The target is a type III secretion system effector protein from Pseudomonadota, or possibly one domain of it. Its binding site combines an exposed strand, a neighbouring helical surface and the loops around them.

Target sequence: MLCLEHEITDRPEPSDFRANKRIAKQFARGEVSSEPAGCSAIVNWNPKTSIKLSRNGSPKRLHKDPKESFAVLAHELIHARHVMAGTSKAWSGDRYNETSEAGQEELRAVGLGAYAHAYTGEPTENSIRAEQGLQARSKYKPRNA

Starting minibinder, 87 residues: DDEELSFRLAPASGPGEPLKLKAKGPDIPVIDWAGIAALRRVFADLNITKKPILRISANPDDVEEYEIDVRRDADGDWTVTLRRIRR

The predicted pose of the binder on its target:
């Protein structure tokens, strides 16, 4: 069984992001285990950064709100949950293309549409935002991404 | 253990109900109650053999790593444990 560490990063540095994507592609090709106990995960989190949401819940840009930074942490932890459970779909496609597998993984992590916690029973960024009194996120993709 | 921080949480009484902290561990400078509740919410029902690692990188020259364990006690409470791996 091939089981690689999957590193999940929510930082604005492109080189670390590309390394994480390479491991995700190996997972999608079956080069790592999809069994529930098969993959470990490392979550990189910068608590000094967050996402600013517009009034309608759409992400606009990076921000430095500590309350929102815990929502960013939750988002990345949910990706780690999916990797460790063997159910992640972040292995191919552009995360900003909602019809791709990577885009679907992001919609699932946010808890949008059919992936809302009310339908799946799984933790999502939006269910954790609601518990913490934060505004619900309405889209994954920022307007200028 | 000196390198292990534990936080005890009562079970939520229903869906959407807030988690209640029963026993507070020492503060971790960059993780507070919201971070502990998120760890519990995300990992509580996974049957996994390896624990996730949380790397906290507020300063790129000073990265802290924690092995995360989330377990349900015999009493029905939850314990979130952060075990430091790097300084």

All structures and binding outcomes described here are computed, and none has been measured. In the starting model, binder residues Ile53, Arg55 and Ser57 form backbone hydrogen bonds with the target strand from Ala41 to Trp45, while the binder's first helix lies against target Phe70, Leu77, Ile78 and Arg81.

## Step 1: A34V

Binder Ala34, in the first helix, rests on target Phe70 and makes a backbone hydrogen bond to Gln132. Does A34V weaken predicted binding?

Yes, it does, and the starting design remains the running best. Valine touches both target residues, but the hydrogen bond is gone. Its branched side chain may be awkward where the helix approaches the target closely.

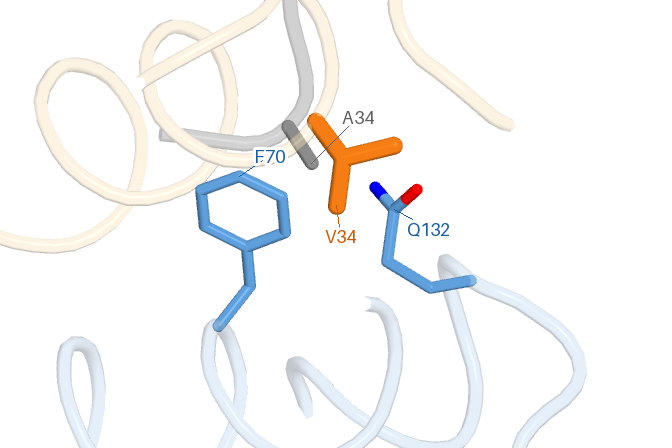
A34V beside target Phe70 and Gln132, with the old side chain gray, the new one orange and target residues blue. Each close-up shows one of several predicted models, with close polar atoms joined by dashes; the text goes by what most predictions agree on, which may be fewer bonds.

## Step 2: D45Y

Further along the helix, binder Asp45 only grazes target Arg81. Is the D45Y variant predicted to be the better binder?

Yes, and it becomes the running best. Tyrosine lies against target Ile78, Arg81, His82, Glu122 and Pro123, with hydrogen bonds to His82 and Glu122 and a backbone hydrogen bond to Arg81. Nearby contacts rearrange: binder Leu39 trades target Leu77 for Phe70 and Leu73, binder Ala38 meets Gln132, and binder Ala34 leaves Phe70. A large ring with a polar tip probably suits this partly greasy, partly polar patch.

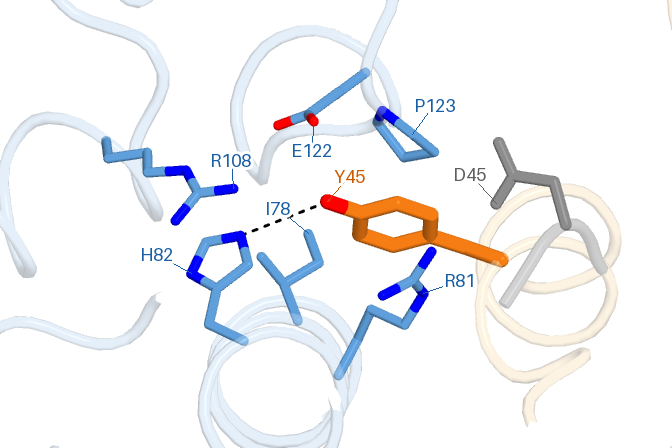
D45Y among target Ile78, Arg81, His82, Glu122 and Pro123, with the old binder laid onto the new pose.

## Step 3: R40K+L54K

Binder Arg40, on the helix, forms a salt bridge with target Glu131, and binder Leu54, on the pairing strand, touches Val43. How does R40K+L54K compare with the running best?

It probably falls far short, and is dropped. No reliable bound arrangement emerges. Lysine preserves the charge at position 40, so placing a charge against hydrophobic Val43 seems the likelier problem, though the mutations are not tested separately.

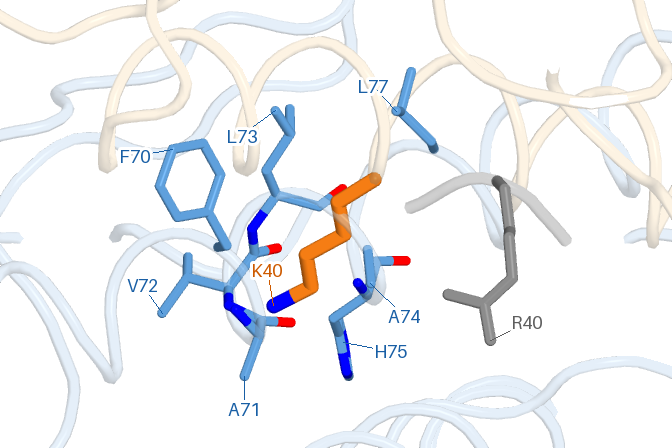
R40K laid onto the earlier design's pose, near target Phe70, Leu73, Ala74 and Leu77.

## Step 4: V42T

Binder Val42 sits on the helix amid target Ala74, Leu77, Ile78 and Ile128. Is the V42T variant a stronger binder than the running best?

No, it is predicted to be far weaker and is set aside, with its placement on the target uncertain. Threonine has nearly the shape of valine but swaps a methyl for a hydroxyl, which is probably costly to bury among nonpolar side chains.

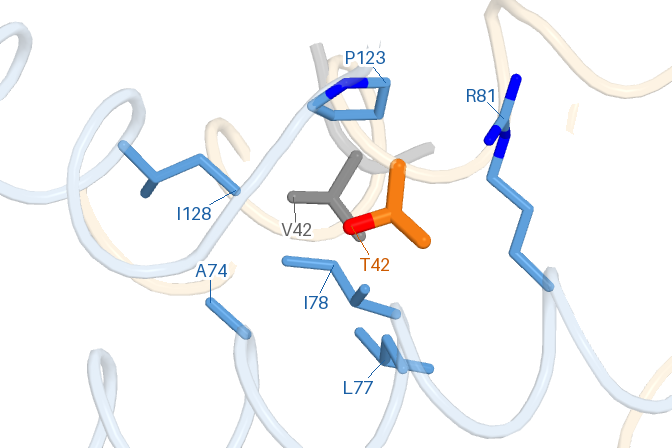
V42T among target Ala74, Leu77, Ile78 and Ile128.

## Step 5: A38Q

One helical turn earlier, binder Ala38 touches target Gln132. Might A38Q make this a weaker binder?

Yes, far weaker in the prediction, so alanine stays. There is no dependable complex from which to read new contacts, but a long polar side chain may not fit where a methyl group lets the helix sit close.

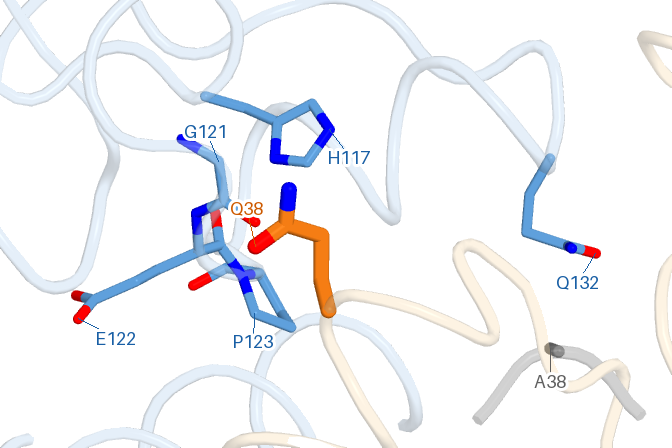
A38Q laid onto the earlier design's pose, near target His117, Glu122, Pro123 and Gln132.

## Step 6: R41I+R55F

On the binder's helix, Arg41 makes a salt bridge with target Glu131. On its strand, Arg55 pairs with target Glu7, touches Ile42 and Asn44, and bonds through its backbone to Val43 and Trp45. Is R41I+R55F predicted to bind better?

No, far worse, and neither mutation is kept. The model cannot settle on a position for the binder. Replacing both arginines with hydrophobic residues removes their salt bridges, a plausible cause, although the blame cannot be divided.

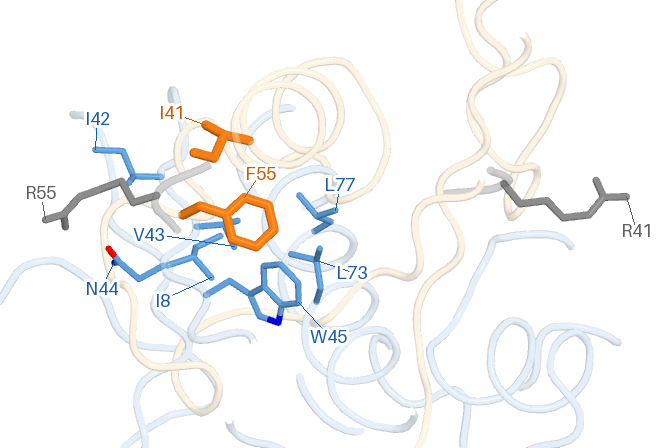
R41I+R55F laid onto the earlier design's pose, near target Ile8, Ile42, Asn44, Leu73 and Leu77.

## Step 7: L39I+Y45N

Binder Leu39 contacts target Phe70, Leu73 and Ala74, while binder Tyr45 covers the patch around His82 and Glu122. How does L39I+Y45N measure up?

It probably matches the running best, which stays in place. The binder shifts: Asn45 has no lasting contact, Ile39 meets target Leu77, and binder Ala34 rests on Phe70 and Gln132. The new seating may compensate for losing the ring, but isoleucine alone cannot be credited.

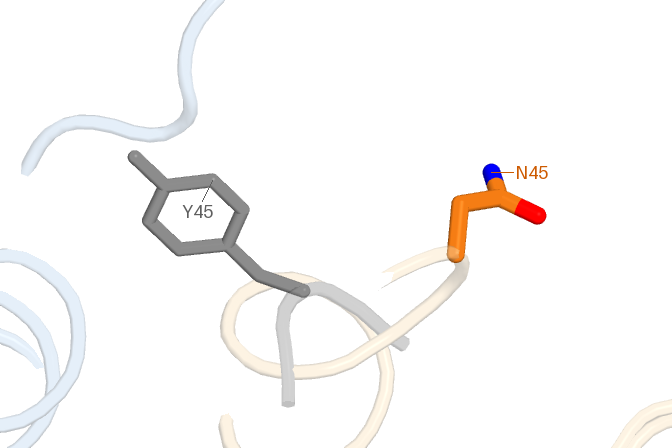
Y45N, with the old binder laid onto the new pose and no target residue close enough to draw.

## Step 8: L39S

Binder Leu39 therefore still lies against target Phe70, Leu73 and Ala74. Does L39S give a stronger binder than the running best?

No, predicted binding is far weaker, and leucine is retained. The variant has no convincing docked position. Small, polar serine probably cannot supply the hydrophobic contact that leucine, or isoleucine in the previous step, offers.

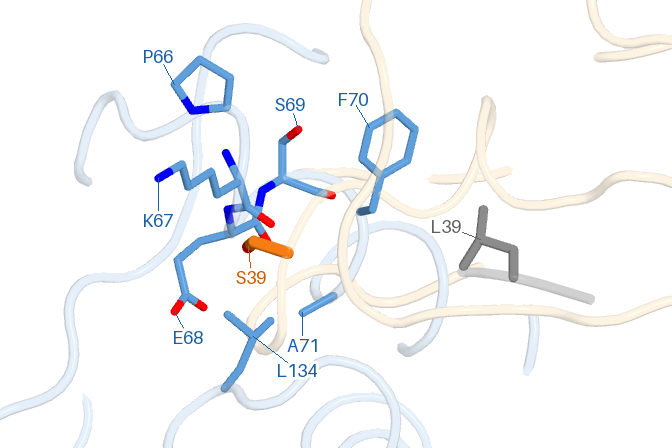
L39S laid onto the earlier design's pose, near target Pro66, Phe70, Ala71 and Leu134.

## Step 9: I56V+A58K

Toward the end of the binder's pairing strand, Ile56 touches target Trp45 and Pro47, and Ala58 touches target Lys48. Would I56V+A58K weaken binding?

It is in fact predicted to strengthen it, and both mutations join D45Y in the running best. Val56 keeps the same partners, and Lys58 reaches target Pro47 as well as Lys48, while binder Val30 loses Pro47. Lysine's long hydrocarbon stem may improve packing against this loop, though either mutation could be responsible.

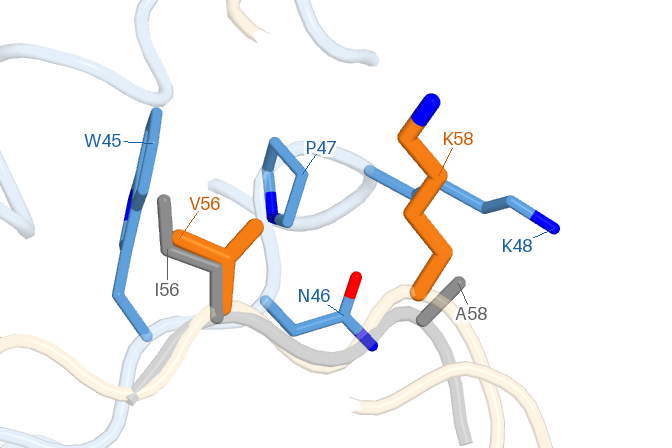
I56V+A58K beside target Trp45, Asn46, Pro47 and Lys48.

## Step 10: E3S

Binder Glu3 lies in a loop near the start of the chain, with no persistent target contact. Is E3S predicted to be an improvement?

No, it is predicted to be worse and is discarded. Serine makes no stable contact either, and binder Arg40 gains a salt bridge with target Glu131. These contacts do not explain the decline.

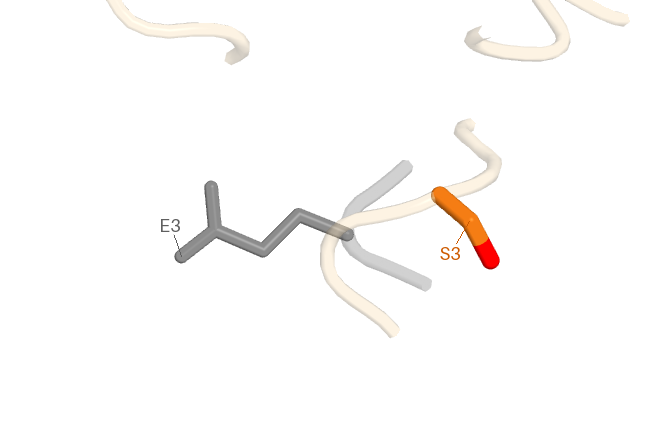
E3S, with no target residue close enough to draw.

## Step 11: L46F

Binder Leu46, on the helix, nestles against target Leu77 and Arg81. How does L46F fare against the running best?

It probably underperforms by a wide margin, so leucine stays. Phenylalanine keeps Arg81 but exchanges Leu77 for Met84. Binder Val42 loses target Ala74, and binder Tyr45 loses Ile78 and its hydrogen bond to His82. The bulkier ring seems to unseat its neighbours.

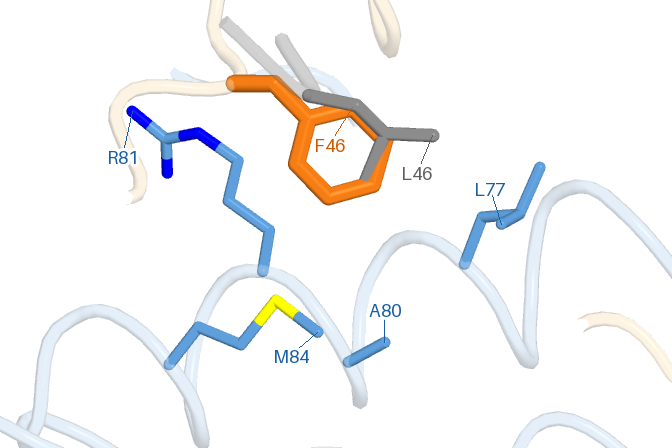
L46F beside target Leu77, Ala80, Arg81 and Met84.

## Step 12: V42T

Binder Val42 is still surrounded by target Ala74, Leu77, Ile78 and Ile128. With the strand mutations in place, is V42T stronger than the running best?

No, it is again computed to be far weaker, lacks a trustworthy pose and is rejected. The revised strand apparently cannot offset a hydroxyl in this hydrophobic pocket.

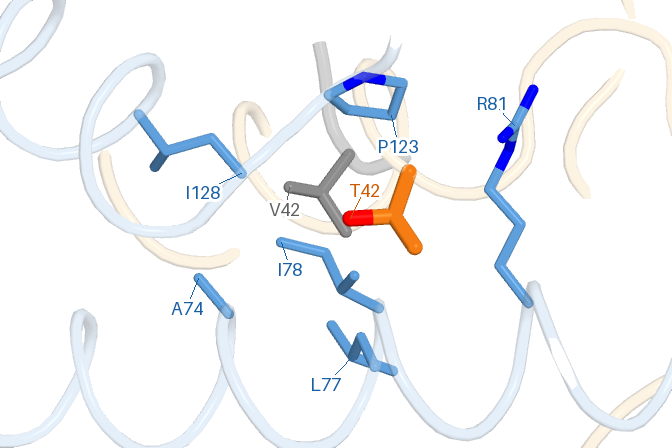
V42T with target Ala74, Leu77, Ile78, Arg81, Pro123 and Ile128.

## Step 13: L19P+P52L

Both positions lie in binder loops: Leu19 has no regular target partner, and Pro52 touches target Met84. Does L19P+P52L make a weaker binder?

No, just an equivalent one in the prediction, and the running best is unchanged. Pro19 finds no steady partner, while Leu52 keeps Met84 and adds target Ala41. Other contacts appear, including binder Ile31 with target Trp45, so a longer list of contacts need not mean a better design.

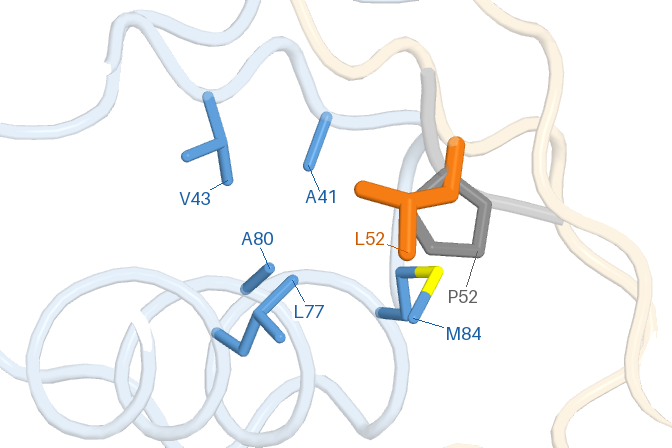
P52L near target Ala41, Val43, Leu77 and Met84.

## Step 14: V42T+I53V

Binder Val42 fills its hydrophobic pocket, while binder Ile53 touches target Ile42 and shares backbone hydrogen bonds with Ala41 and Val43. Is V42T+I53V predicted to be the better binder?

No, it is predicted to be far worse and is not adopted. Its binding position is unresolved. V42T alone suffices for such a drop, so this step says little about valine at position 53.

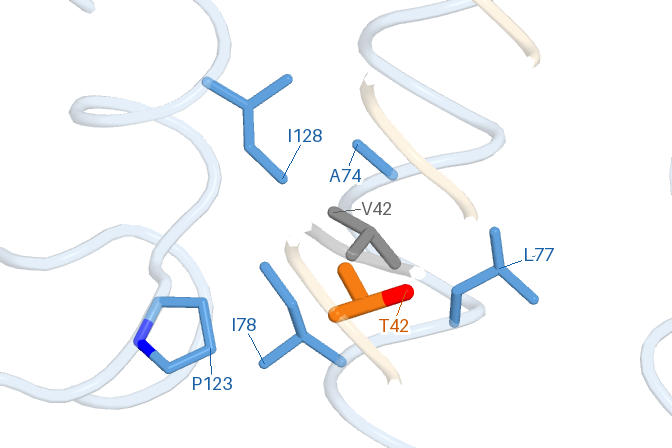
V42T beside target Ala74, Leu77, Ile78, Pro123 and Ile128.

## Step 15: L46F+E65F

Binder Leu46 contacts target Leu77 and Arg81, whereas Glu65, on the binder's fourth strand, has no sustained target contact. What does L46F+E65F do to binding?

It probably leaves the variant far behind the running best, and both mutations are dropped. Phe46 retains only Arg81, and Phe65 gains no firm partner. Binder Val42 again loses target Ala74, and Tyr45 loses Ile78, suggesting the same crowding as with L46F alone.

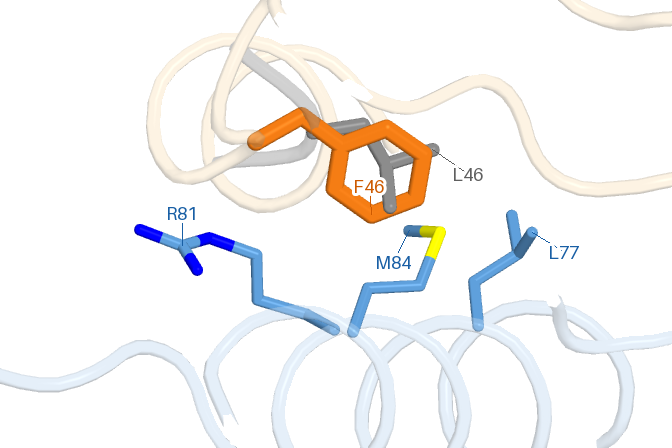
L46F next to target Leu77, Arg81 and Met84.

## Step 16: E17Y+L54R

Binder Glu17, in a loop, just brushes target Glu131, and binder Leu54 rests on Val43. Is E17Y+L54R stronger than the running best?

No, it is expected to be far weaker and is left behind, with no credible complex to inspect. As in step 3, a positive charge at position 54 is suspect, but each time another mutation clouds the inference.

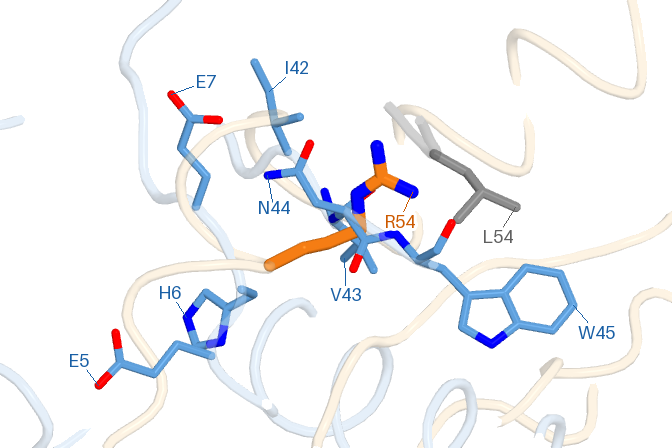
L54R laid onto the earlier design's pose, near target Glu5, Glu7, Val43 and Trp45.

## Step 17: E65F

Binder Glu65 has no steady hold on the target. Does E65F weaken binding on its own?

Yes, predicted binding is weaker, so glutamate remains. Phe65 does not engage the target consistently either. Binder Arg55 loses target Ile42, and binder Arg40 gains a salt bridge with Glu131. The contacts offer no clear explanation, though an exposed hydrophobic ring or the lost charge could matter.

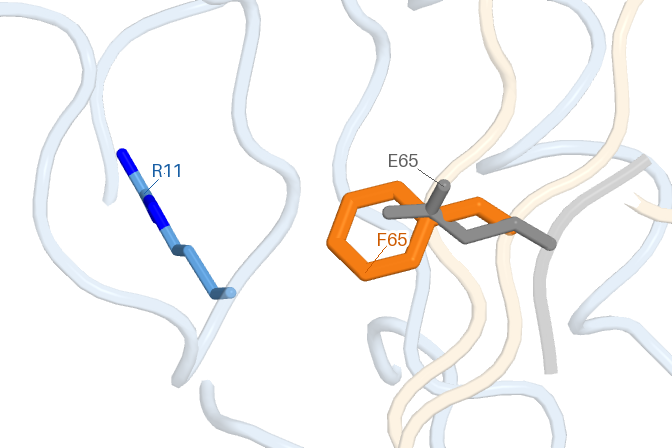
E65F near target Arg11.

## Step 18: Y45D

Binder Tyr45 spans target Ile78, Arg81, His82, Glu122 and Pro123. Is Y45D, which restores the starting residue, predicted to bind better?

No, far worse, and tyrosine stays. Aspartate forms a salt bridge with Arg81, but the binder shifts, its Ala38 losing target Gln132 and its Leu39 losing Leu73 and Ala74. The bridge apparently cannot replace the ring's packing and hydrogen bonds. Asparagine may be tolerated in step 7 because it is neutral or because L39I accompanies it.

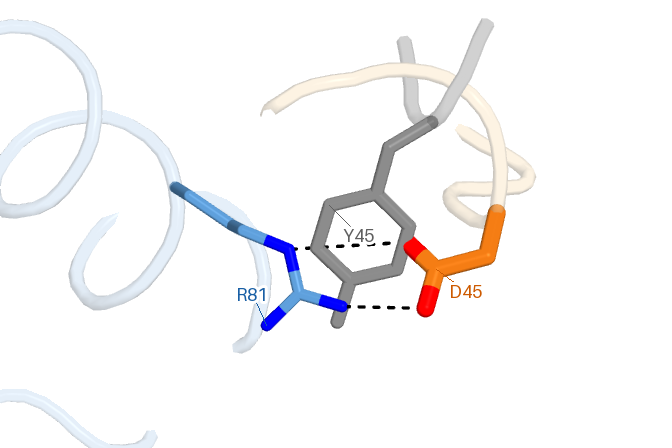
Y45D beside target Arg81, with the old binder laid onto the new pose.

## The resulting design

The best design overall carries D45Y+I56V+A58K and is predicted to bind far better than the start, with a confidently modelled interface.

Final sequence: DDEELSFRLAPASGPGEPLKLKAKGPDIPVIDWAGIAALRRVFAYLNITKKPILRVSKNPDDVEEYEIDVRRDADGDWTVTLRRIRR

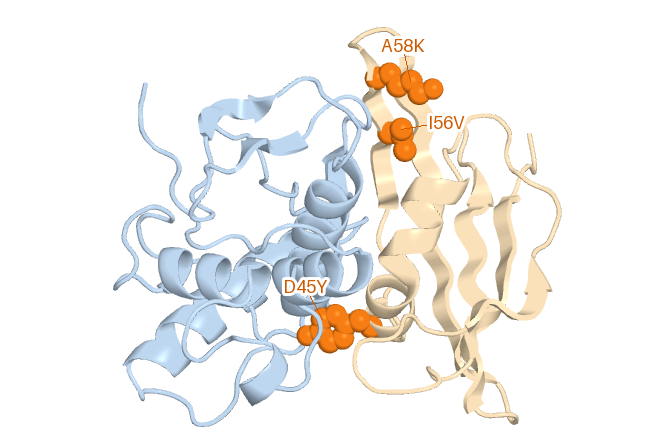
The final complex, with the target pale blue, the binder pale orange and side chains that differ from the start as orange spheres.

The predictions favor a binder that holds this target with both a helix and a strand. On the binder's helix, they favor small residues at 34 and 38, an aliphatic side chain at 39, valine at 42 and leucine at 46. Tyrosine at 45 is the clearest single gain, reaching target His82 and Glu122, while binder Arg41 supplies a salt bridge to Glu131.

On the binder's strand, the favored design keeps backbone pairing through Ile53, Arg55 and Ser57, sets Leu54 against target Val43, and places Val56 and Lys58 together by target Pro47.

The predictions argue against polar residues at binder positions 39 and 42, added bulk at 34, 38 and 46, and aspartate at 45. Less certainly, they disfavor a positive charge at 54 and the joint removal of Arg41 and Arg55. They also favor keeping binder Glu3 and Glu65, even though neither steadily touches the target.